The target was a PAN-3 domain-containing protein from Caenorhabditis.

Target sequence: MYRAAGLVALLALSVHAVLEDSSNTAFQLGANATIGLPVSANYRREIRTCTTTCNYDEQLYRVCNGKNKKTCGYWESVKTKKKVASGKTTYNKNKKALIIKNMKESDFGKYMTGNKKTSRYVEQIVSFGK

Starting binder sequence: DDNELWNLTKKLLKEELKEQGVERSEEEIIKMAQKIFPAVVREGGLDMSKEQASKQIRYEAKKVVAPLL

Co-folded model of the target and the binder:
């Protein structure tokens, strides 16, 4: 009797299967970050800097391919077309990840492939200790 | 938009601090709000209704204020 009820509960959970896509990645300020993303020619990130008001900026990183030496290997603002402050960023094909050295406050945000089909939230580890 | 959600985040965080009897300067409130704002944006971002956003912000505010008690 209870066994039949248990089967129904498991089936209901199966129908409601919650696909947890948003694996949040967190790093300490100043740490080296490894952000798992599939191979892409370009990467994008959304950075929000909020004090009295918020400044939102979408930024683009072009992977160096030997043919784009002058425009690759750094984060630039999509709006201003200027290079922005960041930890040194490279893409590691063996790890299938963006590597950002020495994470700055301006490096925390939403990271995406160039087509924005894959995204990762990269958060700062915060401590509420003394 | 970003500023509306940001201002609501600061407002509701201030309300939670006041409810719990915790005093913080405006600068400290901004720093606390900066810590919870990424989660607020992640959980629905700029597409939430004001009612949904308020619920999410209060949830996040309680989490950051609780350790101060």
């Amino acid at each position: 009797m209870y066994r039949a009820a248990g089967l129904v509960a498991l089936l209901a959970l199966s129908v409601h299967a919650v696909l947890e896509d948003s694996s949040n990645t967190a790093f300490q300020l100043g740490a080296n970050a490894t952000i798992g993303l599939p191979v892409s020619a370009n990467y994008r990130r959304e950075i929000r800097t909020c004090t009295t008001t918020c400044n939102y900026d979408e930024q683009l990183y072009r992977v160096c391919n030997g043919k784009n030496k002058k425009t690759c290997g750094y984060w630039e603002s999509v709006k201003t077309k200027k290079k922005v402050a960041s930890g040194k960023t490279t893409y590691n094909k063996n790890k299938k990840a963006l590597i950002i050295k020495n994470m700055k406050e301006s490096d925390f945000g939403k990271y995406m492939t160039g087509n924005k089909k894959t995204s990762r939230y990269v958060e700062q580890i915060v401590s509420f200790g003394k | 938009d970003d500023n509306e959600l940001w201002n609501l985040t600061k407002k509701l965080l201030k309300e939670e601090l006041k409810e719990q009897g915790v005093e913080r300067s405006e600068e400290e409130i901004i720093k606390m709000a900066q810590k919870i704002f990424p989660a607020v944006v992640r959980e629905g971002g700029l597409d939430m209704s004001k009612e949904q956003a308020s619920k999410q912000i209060r949830y996040e505010a309680k989490k950051v204020v609780a350790p101060l008690l």

All structures and outcomes here were computed, and none was measured in an assay.

The first candidate was I30V, in the binder's second helix. The baseline (the best design so far, initially the starting binder) had no reliable placement on the target, so I30 had no assignable contacts. After I30V, the binder was predicted to bind more loosely, and the edit was dropped. Its placement remained uncertain, so the cost of losing a methyl group could not be traced to a contact.

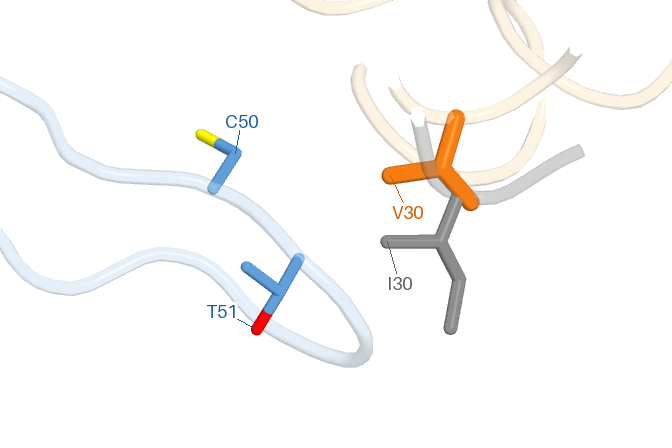
I30V near the target's C50 and T51, with the old side chain in gray, the new one in orange and target residues in blue. Dashes in these pictures mark polar contacts in a single prediction; the text follows the consensus of the predictions, so the two can differ.

N3D put a negative charge in the first helix, replacing an asparagine with no established partner. The complex was expected to form less readily, and N3 was kept. With the binding geometry still unresolved, no structural reason could be given.

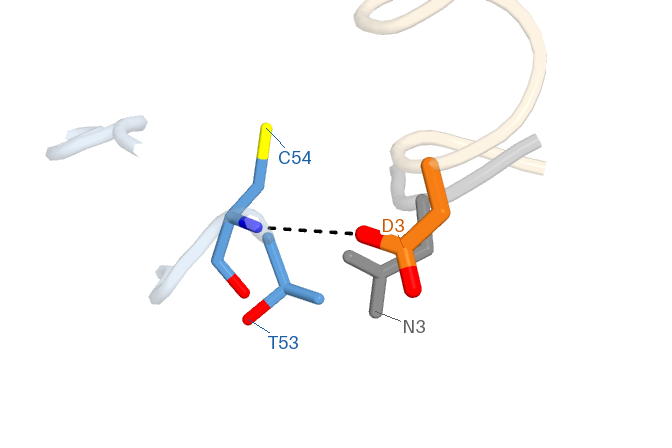
N3D near the target's T53 and C54.

V64W replaced a third-helix valine, whose contacts were also unknown, with a large aromatic residue. Under V64W, predicted affinity held roughly steady. The extra bulk did not settle the binder on the target and was not carried forward.

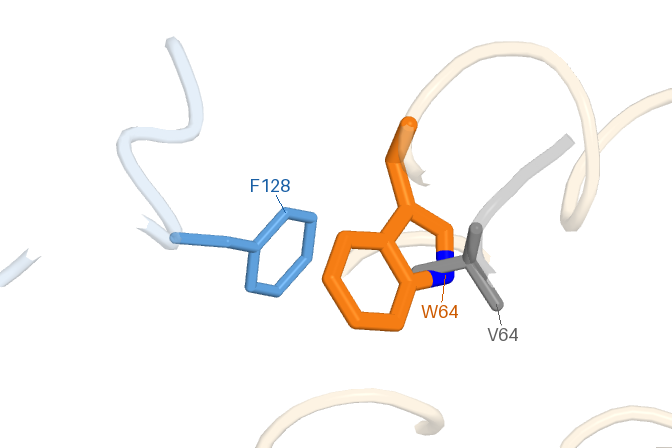
V64W near the target's F128.

S49T added a methyl group to a loop serine with no known target partner. After this edit, modelled binding was looser, and S49 stayed. The candidate had no dependable binding mode to explain the drop.

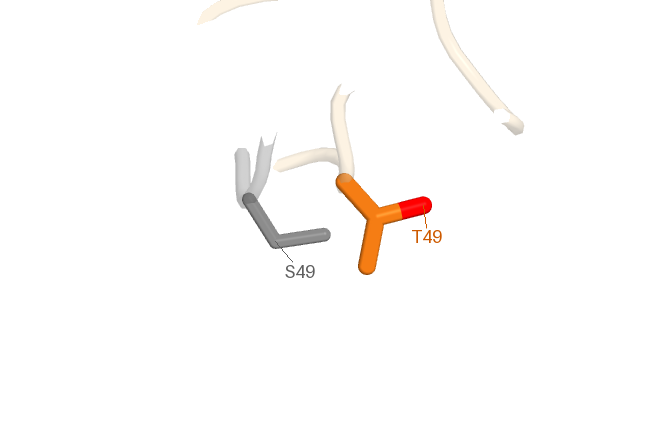
S49T, with no target residue close enough to draw.

N3K returned to the first-helix asparagine, still without defined contacts, and gave it a long, positive side chain. The complex was predicted to form less readily, and the edit was discarded. The pose stayed uncertain, but with either charge faring worse, the neutral amide appeared to suit this position better.

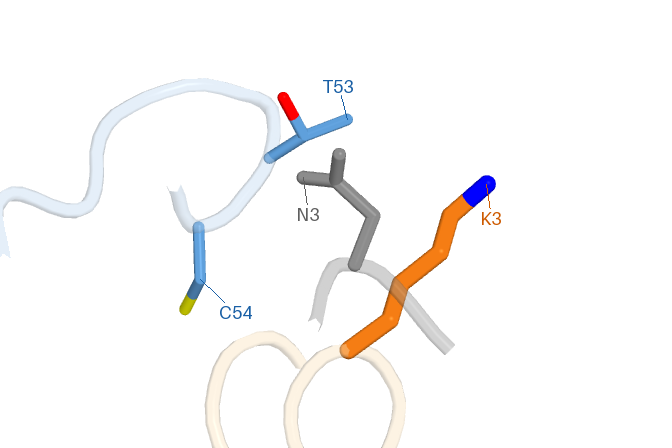
N3K near the target's T53 and C54.

K35E reversed the charge of a second-helix lysine whose partners could not be assigned. Under K35E, computed affinity went down, so the baseline stood. The glutamate gave no trustworthy pose from which to infer a cause.

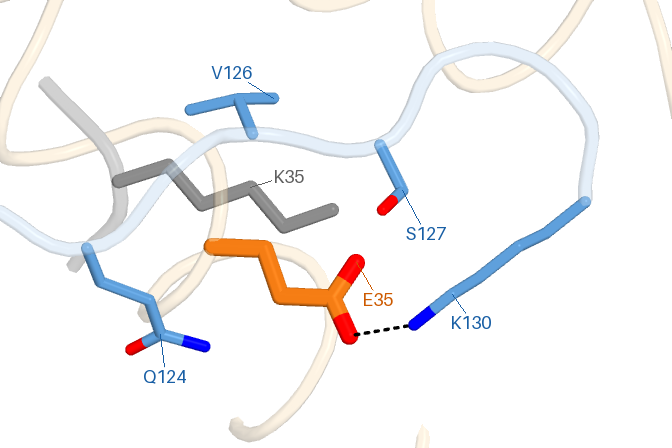
K35E near the target's Q124, V126, S127 and K130.

D2E lengthened an acidic side chain at the start of the first helix, where no contact had been established. After D2E, the binder was expected to bind more loosely, and D2 was retained. The unchanged charge suggested that length or shape mattered, though the binder's position remained in doubt.

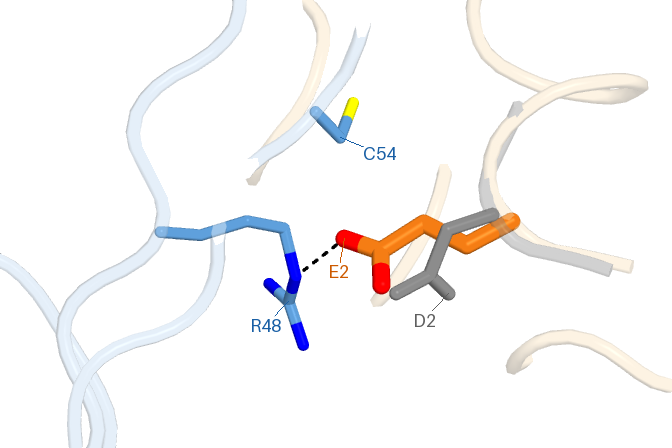
D2E near the target's R48 and C54, with the old binder laid onto the new pose.

R42E swapped positive for negative in the second helix, at an arginine with no reliably modelled contacts. With this edit, the complex was predicted to form less readily, and R42 stayed. The interface was still too uncertain to tie the loss to a particular charge pair.

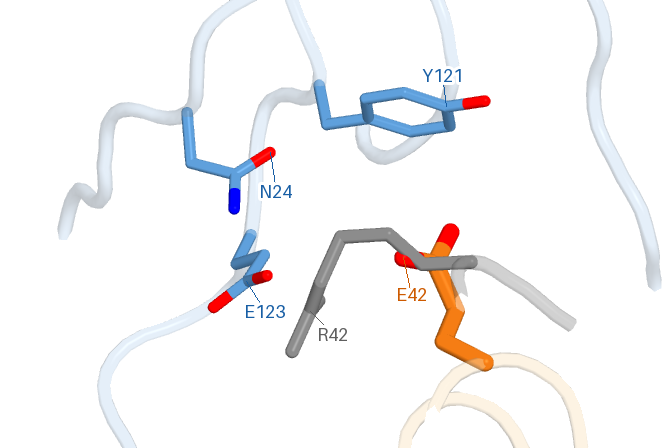
R42E near the target's N24, Y121 and E123.

N7S shortened a first-helix asparagine that had no identifiable partner. Under N7S, predicted affinity fell, and the edit was set aside. Serine is generally a poor helix former, but without a settled pose the cause remained open.

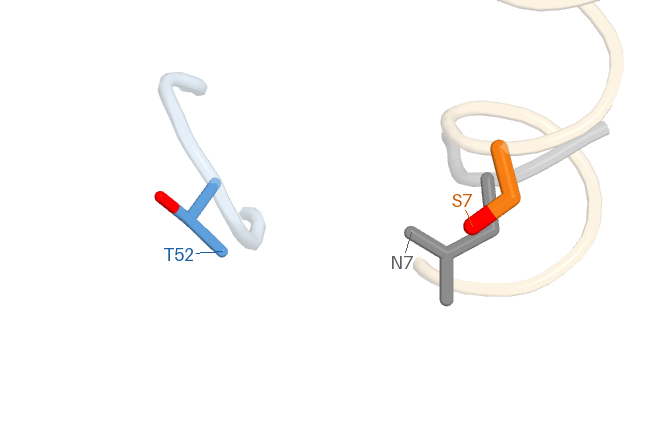
N7S near the target's T52.

K35H placed an imidazole ring in the second helix, where the lysine still had no defined contacts. After K35H, the binder was predicted to bind far more tightly, and this candidate became the baseline. It now had a credible pose, with H35 resting against the target's V126 and F128. A compact, largely neutral ring probably suited these hydrophobic loop residues better than charged lysine or glutamate, which would explain why removing the positive charge with K35E had not helped.

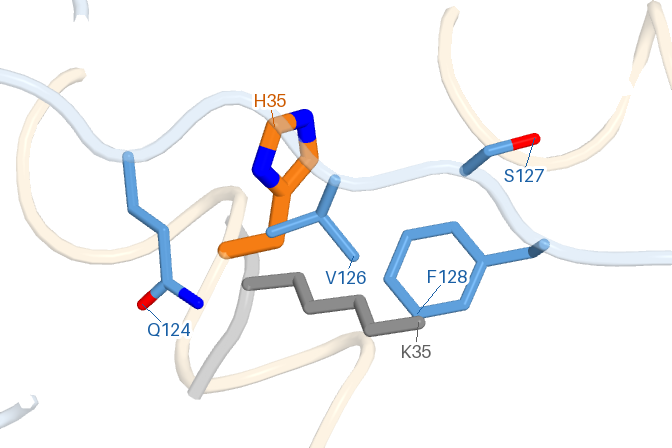
K35H near the target's Q124, V126, S127 and F128.

K10M changed a first-helix lysine that hydrogen-bonded to the backbone of the target's T52. The complex was expected to form about as readily as before, and the baseline kept K10. Methionine made no lasting contact with the target, and the binder's W6 lost its packing against the target's T53. Both interactions therefore seemed dispensable here.

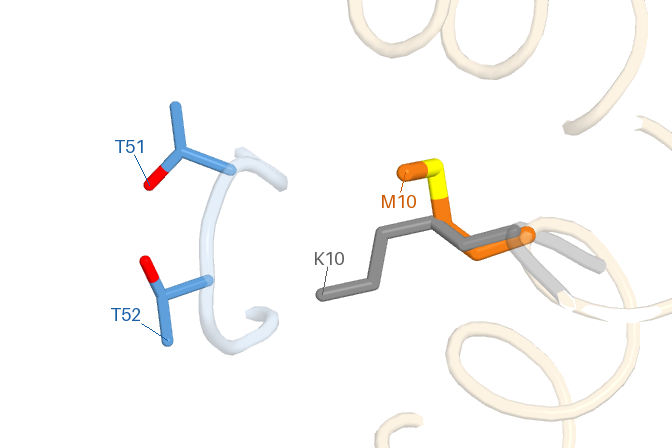
K10M near the target's T51 and T52.

P38A replaced a second-helix proline that had no consistent contact with the target. Under P38A, predicted affinity went up, and the edit joined K35H in the baseline. A38 only grazed the target's E123, but the binder's D2 now packed against the target's R48, and the binder's R42 against E123. The benefit was probably indirect: alanine restores a backbone hydrogen-bond donor that proline lacks, and a more regular helix may have seated the binder better.

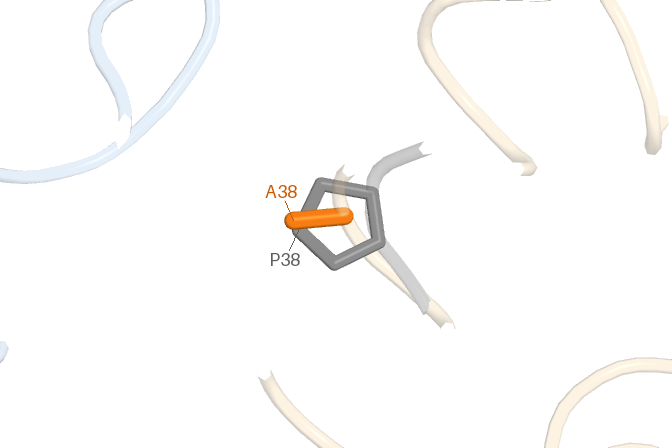
P38A, with no target residue close enough to draw.

Q34W changed a second-helix glutamine that hydrogen-bonded to the backbone of the target's C50. After Q34W, modelled binding was looser, and Q34 was kept. The tryptophan hydrogen-bonded to the backbone of the target's R48 instead and lay against its R48, T49, C50 and E105, while the binder's W6 gained a hydrogen bond to the target's T52 backbone. These gains did not explain the drop. The lost C50 bond may have mattered more, or the bulky ring may have fitted poorly among largely polar neighbours.

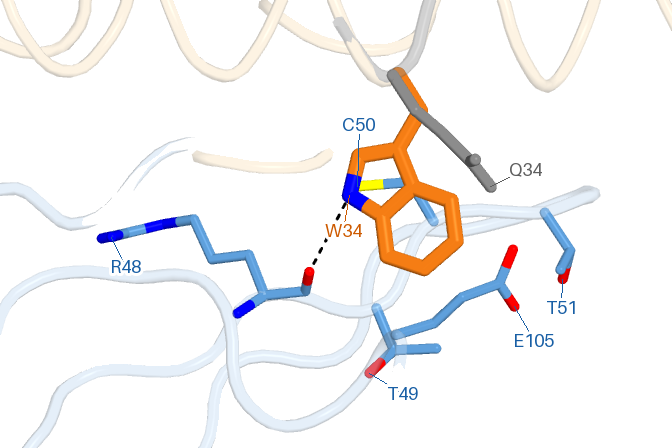
Q34W near the target's R48, T49, C50, T51 and E105.

N3K was tried again, on a baseline in which N3 hydrogen-bonded to the backbone of the target's C54. The complex was again predicted to form less readily, and N3 stayed. The lysine lost that bond and found no stable partner. A short, neutral amide probably met this backbone better than a charged group, in keeping with both earlier edits at this position.

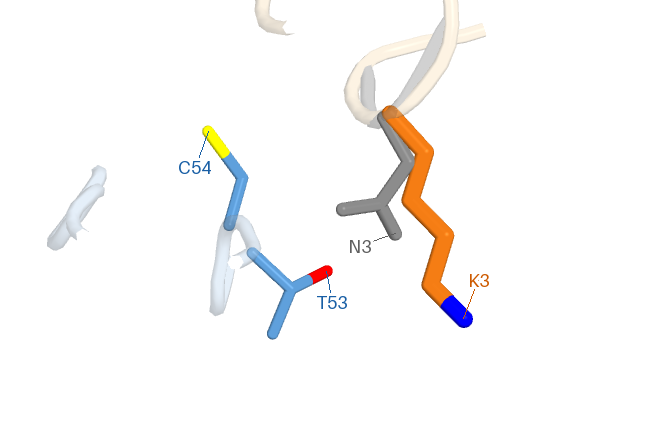
N3K on the updated baseline, near the target's T53 and C54.

Q52E added a negative charge in the third helix, at a glutamine that did not regularly touch the target. Under Q52E, computed affinity held about level, and the edit was not adopted. The glutamate also stayed clear of the target, which likely explained the tolerance.

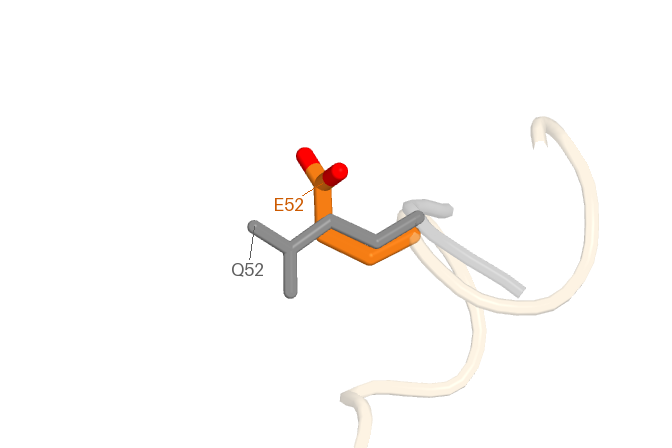
Q52E, with no target residue close enough to draw.

L68I altered the branching of a third-helix leucine that leaned against the target's F128. After L68I, the binder was expected to bind much as before, and L68 remained. Isoleucine kept the F128 contact, suggesting that either hydrophobic shape could cover the ring.

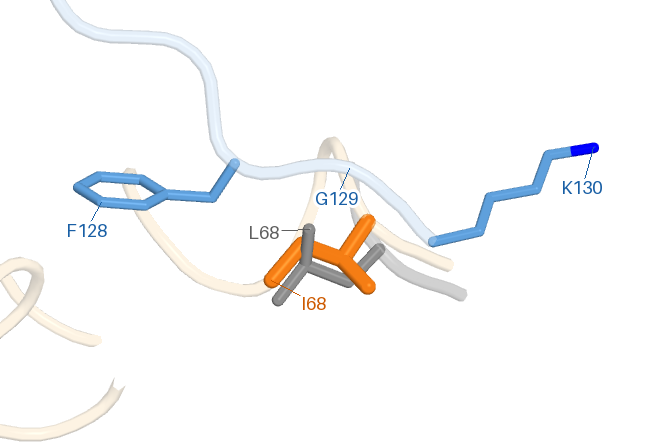
L68I near the target's F128, G129 and K130.

L46T put a smaller, polar residue in place of a loop leucine that only brushed the target's R48. The complex was predicted to form about as readily, and the baseline was unchanged. Threonine made no persistent target contact, and the binder's F37 lost its packing against R48. Neither contact appeared to contribute much.

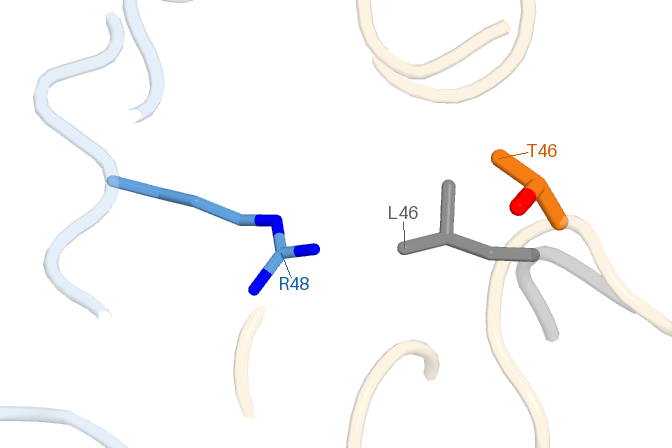
L46T near the target's R48.

The best design overall was K35H+P38A, with a confidently modelled interface and far stronger predicted binding than the starting binder.

Final binder sequence: DDNELWNLTKKLLKEELKEQGVERSEEEIIKMAQHIFAAVVREGGLDMSKEQASKQIRYEAKKVVAPLL

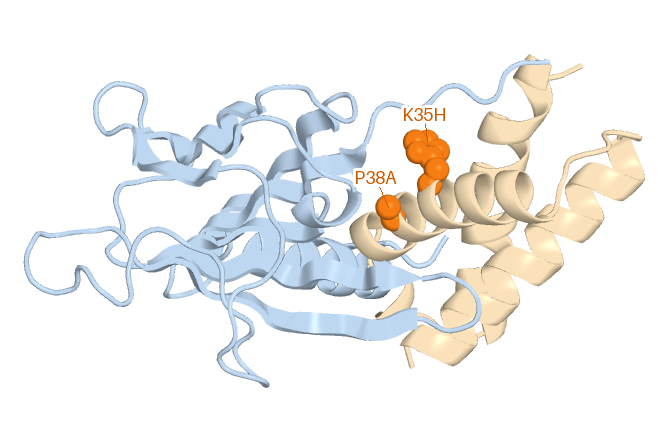
The final complex, with the target in pale blue, the binder in pale orange and the side chains changed by K35H+P38A as orange spheres.

The predictions favored covering the target's V126 and F128 with uncharged side chains. A histidine ring at binder position 35 gave the large gain, while the binder's M32, V64 and L68 also met F128, and isoleucine served about as well at 68. In the same helix as H35, alanine was preferred to proline at 38.

Along the target's R48 to C54 stretch, the models favored neutral amides at binder positions 3 and 34, hydrogen-bonded to the backbones of the target's C54 and C50. The binder's W6, I30, F37 and V41 supplied hydrophobic packing here, although only I30 was edited. Salt bridges joined the binder's D2, K31 and R42 to the target's R48, E105 and E123, respectively, and the binder's R24 hydrogen-bonded to the backbone of the target's G129 and K130. K31 and R24 were never varied.

The predictions argued against charge at binder positions 3 and 35 and tryptophan at 34, despite its added contacts. They also disfavored I30V, D2E, R42E, N7S and S49T, though these were tried only before the pose was reliable. The edits at 10, 46 and 52 made little difference, leaving the ring at 35, the alanine at 38 and the amides at 3 and 34 as the features the predictions most clearly favored.